# Designing a nanobody against a TfoX N-terminal domain-containing protein

Target, a bacterial TfoX N-terminal domain-containing protein: MKRRKGCTEQKMFGGVCFMINGNMCVGPWKGSLIVRLAKEDHEKTQSLPHAKPMDITGRVMKGWARIEPAGISDDDDLKTWIDRAAKHARSLPAK

Starting nanobody, numbered sequentially rather than by an antibody scheme: QVQLQESGGGLVQPGGSLRLSCAASGTTSIFDIVGWYRQAPGKERELVASIIFESFTLYAESVEGRFTISRDNVKNTLYLQMNSLKPEDTAMYYCRDYETDSWGQGTQVTVSS

Predicted structure:
């Protein structure tokens, strides 16, 4: 299991979860990357390549996205998604 | 192979409280994304609450403010604290581990005067 960039605070059961100031940022899911972005950007995010709604719970979670493997197979693309999510997580109140 | 076992259901009066538990066995790799679902007679199974990774909780609108999902990673146990129970909350309650797509056998909650 590869160490995630910026994952400094906690490890989740069964994996490593990337968190900033106690707020979820990114997490791996069955080859995809779950990212948390601003609710206000939900439609903008869904217009990006390989971004799908985060709906594995049975409802769409506004602002969140599931990035398909093709969208993170390139290390630069993966870094871009992680950086985008980290910017949002830093904007949230610390937990 | 994950095995999930719910407990804590029962008969309770409106306004009462129950705490459901879901014990996991067979692996220590669950609980990245976990949740509680319920199914009333004649209805589709519906999401009640989820924990996504460590810190994000999600609730159905009908239970928000009344129910609290939590977990104990040391005991591999997921909880649902249910307060201010209503007859509409009557259902079989199931826990689910999304990684393995595993379900428990369910625990019945009945809210009746």
């Amino acid at each position: 299991m590869k160490r995630r960039k910026g994952c400094t605070e906690q490890k989740m059961f069964g994996g490593v979860c990337f968190m900033i100031n106690g707020n979820m940022c990114v997490g791996p899911w069955k080859g995809s990357l779950i990212v948390r972005l601003a609710k206000e950007d939900h439609e903008k995010t869904q217009s990006l390549p390989h971004a799908k709604p985060m709906d594995i719970t049975g409802r769409v979670m506004k602002g969140w996205a599931r990035i398909e493997p093709a969208g993170i197979s390139d290390d630069d693309d993966l870094k871009t998604w992680i950086d985008r999510a980290a910017k949002h997580a830093r904007s949230l109140p610390a937990k | 192979q994950v095995q999930l076992q719910e407990s804590g259901g029962g008969l309770v009066q409106p306004g009462g409280s129950l705490r459901l538990s879901c014990a996991a066995s067979g692996t220590t790799s669950i609980f990245d994304i976990v949740g509680w679902y319920r199914q009333a007679p004649g209805k589709e199974r519906e999401l009640v609450a989820s924990i996504i990774f460590e810190s994000f909780t999600l609730y159905a609108e009908s239970v928000e403010g009344r129910f609290t999902i939590s977990r104990d990673n040391v005991k591999n146990t997921l909880y649902l604290q249910m307060n201010s129970l209503k007859p509409e909350d009557t259902a079989m309650y199931y826990c689910r581990d999304y990684e393995t797509d595993s379900w428990g056998q369910g625990t019945q909650v009945t809210v009746s005067s």

All structures and binding effects described here are computed, and none is measured.

## Trial 1: F31->L

Binder F31, in CDR1, only grazes target M12. What happens when leucine replaces its ring?

The mutation is predicted to be neutral, and the starting design remains the baseline. L31 makes no lasting contact with the target. The ring touches so little in this design that there is probably little to lose.

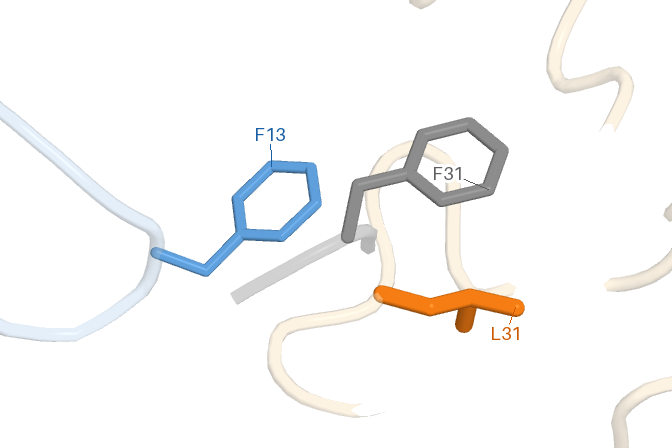
F31->L near target F13, with the old side chain in gray, the new one in orange and target residues in blue. Throughout, dashed lines are the polar contacts of just the one model drawn; the text goes by what most predictions agree on, which may be fewer bonds.

## Trial 2: E99->Y

In CDR3, binder E99 rests against target W29 and hydrogen-bonds through its backbone to target K30. How does tyrosine fare here?

E99->Y is predicted to be beneficial and enters the baseline. Y99 keeps both interactions and also lies against K30, although binder F53 loses touch with target C17. A broad ring probably covers the tryptophan and the lysine's hydrocarbon stem better than glutamate does.

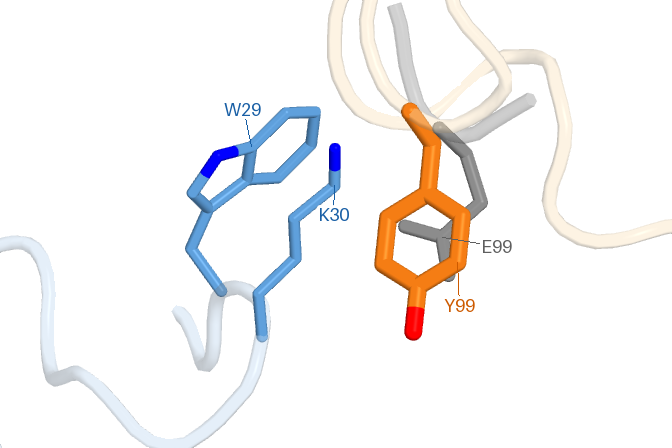
E99->Y with target W29 and K30.

## Trial 3: I30->R

Binder I30, in CDR1, has no persistent target contact in this baseline. What does a long, positive side chain do there?

Its effect is predicted to be neutral, so I30 stays. R30 merely brushes target G15 and finds no charged partner, which may be why little changes.

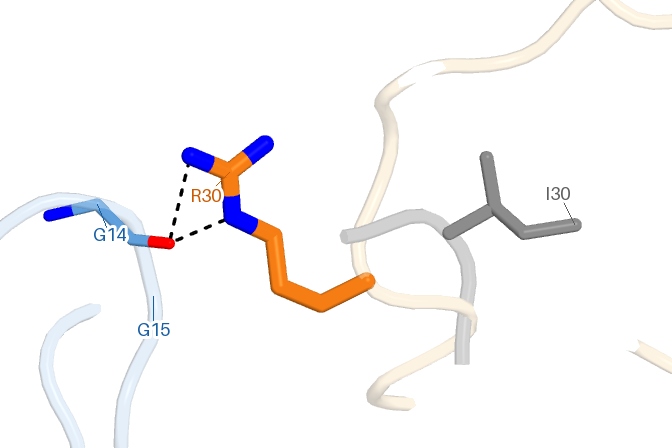
I30->R with target G14 and G15.

## Trial 4: I33->M

Binder I33, also in CDR1, sits against target W29 and I56. Does it matter if flexible methionine replaces this branched residue?

The swap is predicted to be neutral and is not kept. M33 touches the same residues, suggesting that either hydrophobic shape can serve this patch.

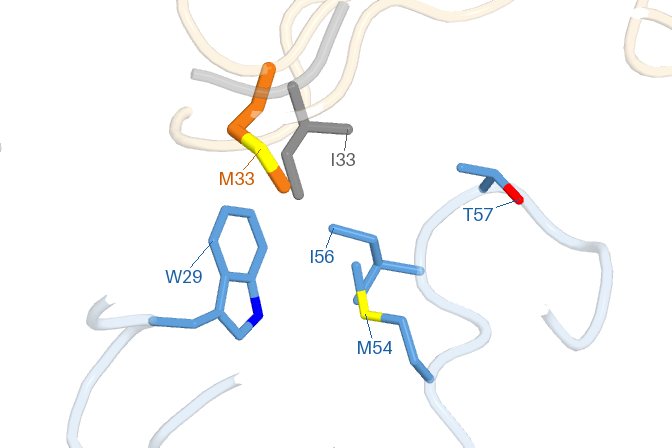
I33->M with target W29, M54, I56 and T57.

## Trial 5: L58->R

Binder L58, in CDR2, lies against target T57 and R59. How does the interface respond to arginine?

This mutation is predicted to be strongly deleterious, and L58 stays. The variant cannot be placed reliably on the target, so its contacts are unknown. Repulsion between the new positive charge and target R59 is a plausible cause.

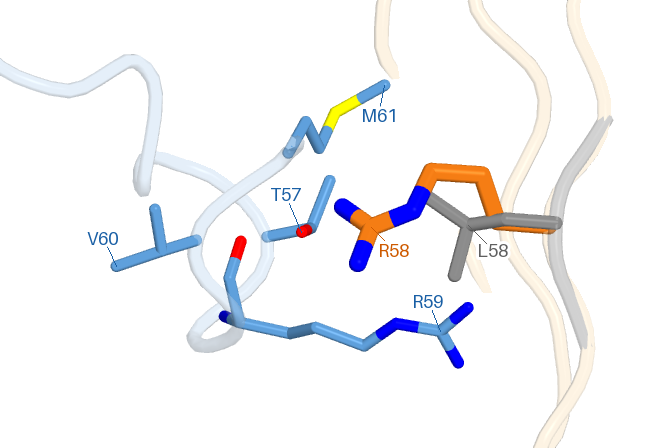
L58->R, with the variant laid onto the earlier design's pose beside target T57, R59, V60 and M61.

## Trial 6: Y98->N

Binder Y98, in CDR3, contacts target W29, I56 and T57. What follows from trading its ring for a small amide?

The trade is predicted to be beneficial, and N98 joins the baseline. It still touches W29 and I56 and now hydrogen-bonds to the I56 backbone. Elsewhere, binder Y37 settles against target T57, while binder D32 meets target M12 and bonds to the backbone of target F13. A compact polar residue may let the surrounding surfaces fit together better.

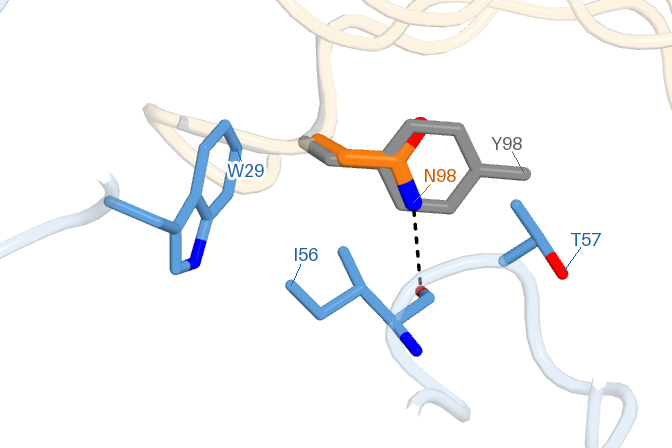
Y98->N with target W29, I56 and T57.

## Trial 7: I30->R

With N98 in place, binder I30 lightly touches target F13. What does arginine do in this setting?

Here I30->R is predicted to be beneficial, and it is carried forward. R30 has no stable target contact, and binder D32 loses its contacts with target M12 and F13, so the contacts do not explain the gain. Comparison with trial 3 suggests that a mutation's effect can depend on the rest of the binder.

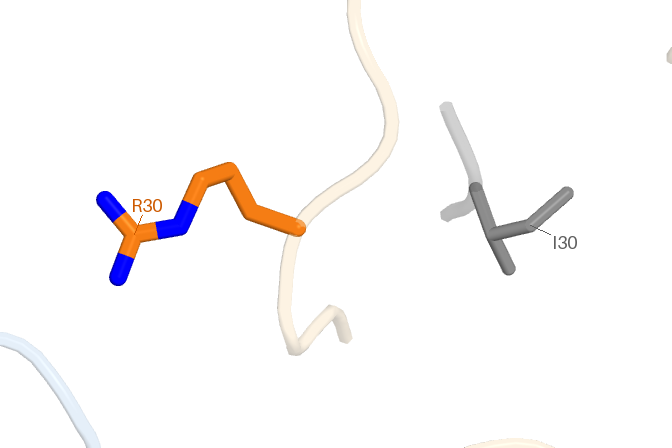
I30->R, with the old binder laid onto the new pose and no target residue close enough to be drawn.

## Trial 8: T28->I, F56->Y and L58->D

Binder T28, in CDR1, makes no regular target contact. In CDR2, F56 lies against target R36, M61 and W64, and L58 against target T57, R59 and M61. How do isoleucine, tyrosine and aspartate fare in these respective places?

Together they are predicted to be beneficial, and all three enter the baseline. I28 stays clear of the target, and Y56 keeps the old ring's partners. D58 forms a salt bridge with R59 and still touches M61, while binder N98 loses its hydrogen bond to target I56. Charge pairing is an appealing explanation, given the result with arginine at 58, but no mutation here is tested alone.

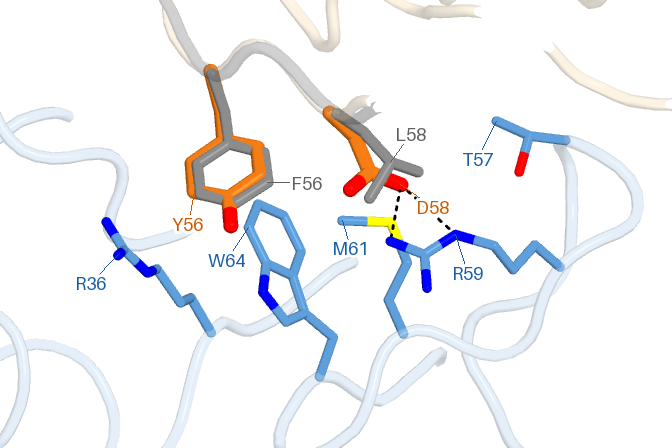
F56->Y and L58->D with target R36, T57, R59, M61 and W64.

## Trial 9: S50->M, F53->W and D58->G

In the binder's CDR2, S50 skims target T57, F53 nestles among target C17, M24, G27, W29 and I34, and D58 pairs with target R59 and touches M61. What comes of enlarging the first two and removing the third side chain?

The combination is predicted to be deleterious and is dropped. M50 reaches T57 and M61, while binder I52 loses M61. W53 gives up C17 and W29 but gains target C25, V26 and W64, and binder S55 gains a hydrogen bond to target K95. G58 cannot form the salt bridge. That loss or the altered fit at 53 may outweigh the new contacts, though the effects cannot be separated.

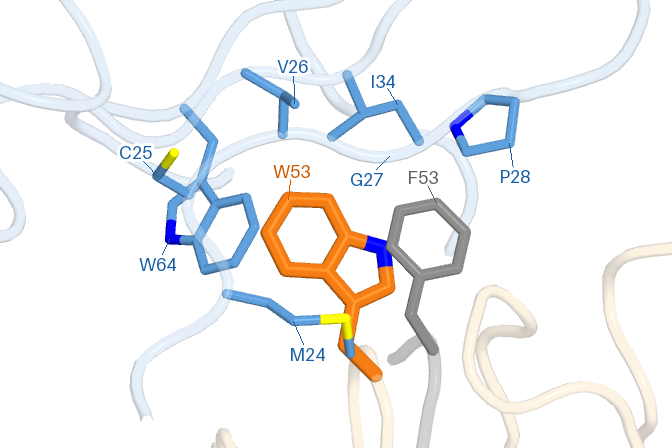
F53->W with target M24, C25, V26, G27, P28, I34 and W64.

## Trial 10: E54->G, S55->V and N98->H

Binder E54, in CDR2, has no consistent partner in this baseline. Its neighbor S55 touches target M19, and binder N98 touches target W29 and I56. What is the effect of glycine, valine and histidine, respectively?

This set is predicted to be deleterious, leaving the baseline unchanged. G54 grazes target M12, V55 adds target M24, and H98 adds target T57 and a hydrogen bond to the I56 backbone. However, binder F31, L47 and D58 lose touch with target P28, T57 and M61, respectively. Local gains may come at the expense of the wider fit, with no single mutation clearly responsible.

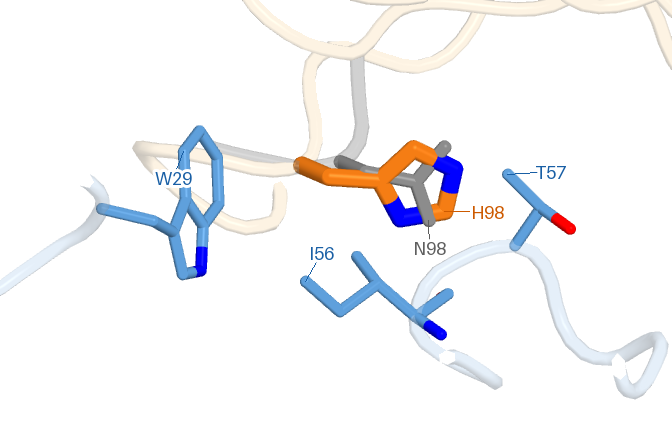
N98->H with target W29, I56 and T57.

## Trial 11: F31->L, F53->T and Y99->L

Binder F31 now lies against target M12, G15, C17 and P28. Binder F53 fills its hollow around target M24 and I34, and binder Y99 covers target W29 and K30. What happens when all three rings give way to smaller side chains?

The result is predicted to be strongly deleterious, and the rings stay. The binder shifts on the target. L31 has no lasting contact, T53 touches only M12, and L99 meets target F13, G14 and W29 but loses the backbone bond to K30. Binder S55, Y56 and D58 also lose contacts. The rings probably help anchor the original pose, though their individual shares are unresolved.

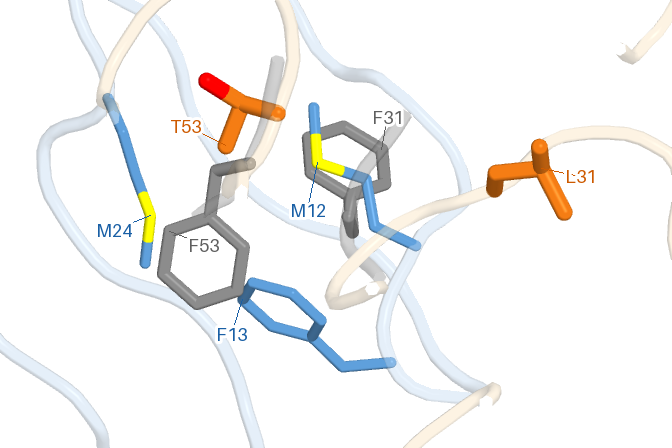
F53->T and F31->L, with the old binder laid onto the new pose beside target M12, F13 and M24.

## Trial 12: I52->M, Y56->N and Y99->R

Binder I52, in CDR2, contacts target M54, M61 and W64. Binder Y56 shares the last two and also touches target R36, while binder Y99 meets target W29 and K30. How do methionine, asparagine and arginine compare?

As a group they are predicted to be deleterious, and none is retained. M52 adds target I34. N56 keeps W64 and gains target M24 but loses R36 and M61. R99 keeps W29 and the backbone bond but no longer lies against K30. Lost aromatic surface, or a positive charge beside that lysine, could contribute.

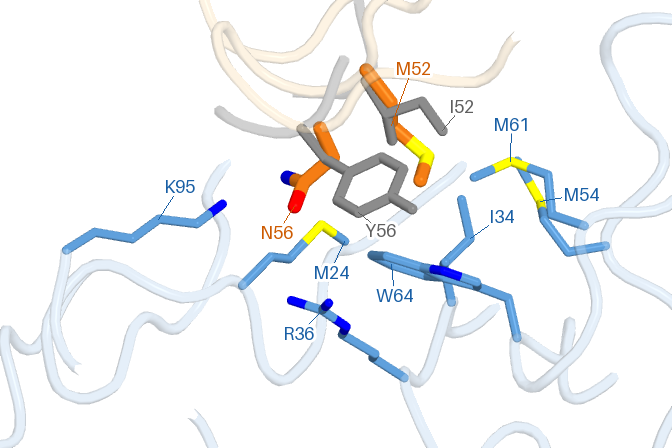
I52->M and Y56->N with target M24, I34, R36, M54, M61, W64 and K95.

## Trial 13: N98->V

Binder N98 touches target W29 and I56, both hydrophobic. What does the similarly sized, nonpolar valine do here?

Valine is predicted to be deleterious, so N98 remains. V98 touches the same residues, while binder F31 loses target P28 and binder S55 gains a backbone hydrogen bond to target K95. These changes offer no clear explanation, especially as N98's own hydrogen bond is already absent from the baseline. Small size alone does not seem sufficient at 98.

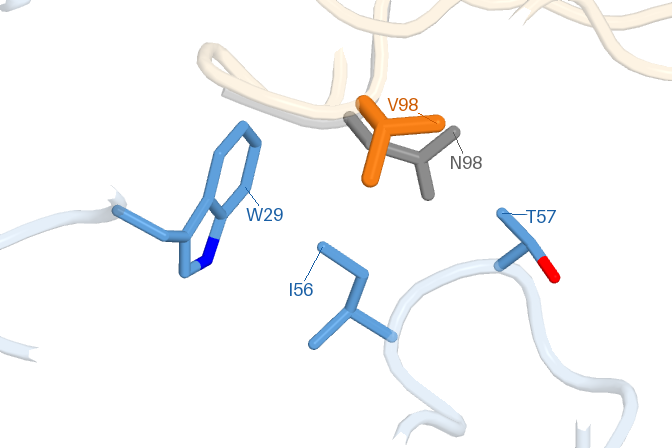
N98->V with target W29, I56 and T57.

## Trial 14: F53->G

The ring of binder F53 sits among target C17, M24, G27, W29 and I34. What happens when this side chain alone is removed?

Removal is predicted to be strongly deleterious, and F53 stays. G53 only brushes target M12, and binder S55 and D58 lose target M19 and M61, respectively. New contacts elsewhere, including a hydrogen bond from binder Y56 to target W64, do not compensate. This single mutation suggests that filling the hydrophobic hollow is central to the interface.

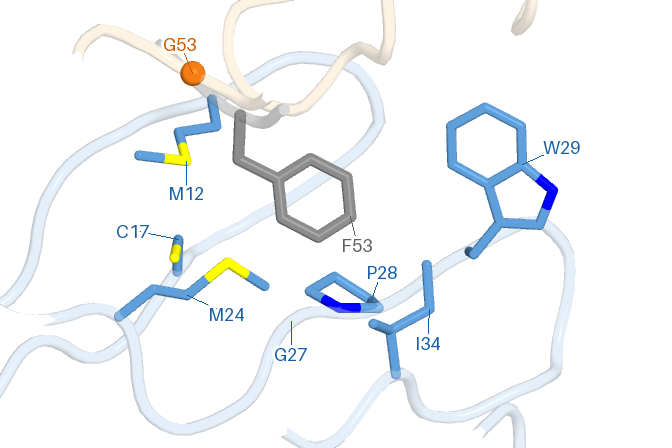
F53->G with target M12, C17, M24, G27, P28, W29 and I34.

## Trial 15: F31->L, D32->E and E54->I

Binder F31 contacts target M12, G15, C17 and P28. Beside it in CDR1, D32 just reaches target W29, while binder E54 has no regular partner. How do leucine, glutamate and isoleucine fare together?

They are predicted to be deleterious and are set aside. E32 and I54 both touch M12, and binder N98 regains its bond to target I56, but L31 holds none of the ring's contacts and binder D58 loses target M61. F31 has more to lose than in trial 1, which may explain the difference, although the other mutations could also matter.

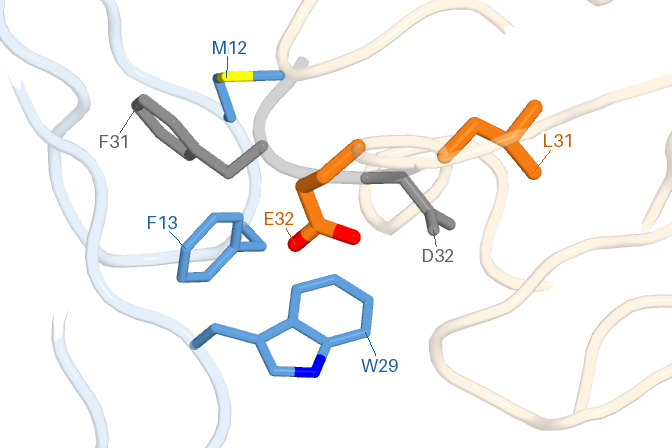
F31->L and D32->E, with the old binder laid onto the new pose beside target M12, F13 and W29.

## Trial 16: E54->Q

Binder E54 carries a negative charge without a stable target partner. Does replacing it with the matching amide matter?

The change is predicted to be neutral, and E54 is retained. Q54 is equally unengaged, so this charge appears to contribute little.

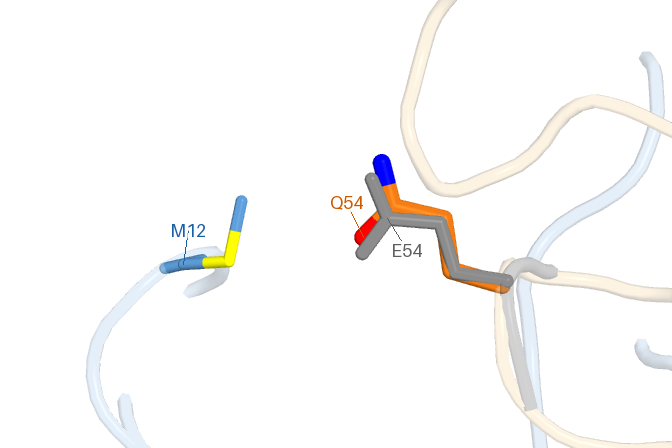
E54->Q near target M12.

## The best design and what the target favors

The best design is the baseline from trial 8, carrying T28->I, I30->R, F56->Y, L58->D, Y98->N and E99->Y. It is predicted to be far better than the start, and its interface is modelled with confidence.

Final nanobody: QVQLQESGGGLVQPGGSLRLSCAASGTISRFDIVGWYRQAPGKERELVASIIFESYTDYAESVEGRFTISRDNVKNTLYLQMNSLKPEDTAMYYCRDNYTDSWGQGTQVTVSS

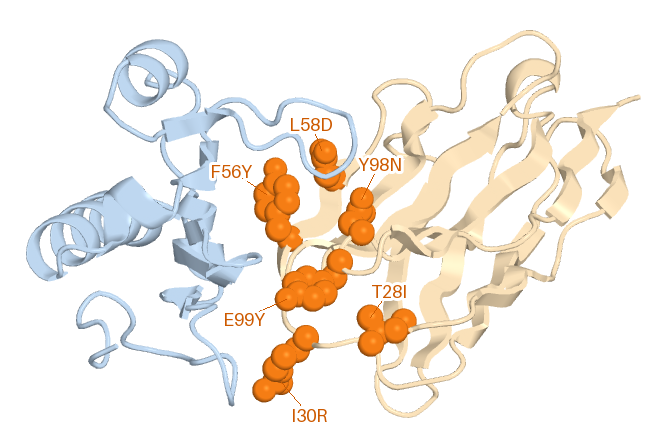
The final complex, with the target in pale blue, the binder in pale orange and side chains that differ from the start as orange spheres.

The predictions favor a largely hydrophobic interface built around binder F53, in the hollow formed by target C17, M24, G27, W29 and I34. Designs with glycine, threonine or tryptophan there all fare worse, though only glycine is tested alone. Binder F31 covers the neighboring M12 and P28 patch, while binder I52 and an aromatic residue at 56 cover target M61 and W64. The evidence for these three comes from contacts and combined mutations.

Around target W29, the predictions favor tyrosine at binder position 99, asparagine over tyrosine or valine at 98, and a hydrophobic residue such as isoleucine or methionine at 33. Framework residues Y37 and L47 meet target T57, and aspartate at binder position 58 complements target R59. Arginine at 30 helps in one setting for no evident reason, and position 54 accepts glutamate or glutamine.

Above all, the predictions argue against emptying the hollow at binder position 53 or placing arginine at 58, next to target R59. They also caution against giving up the rings at 31, 56 and 99 for new contacts elsewhere.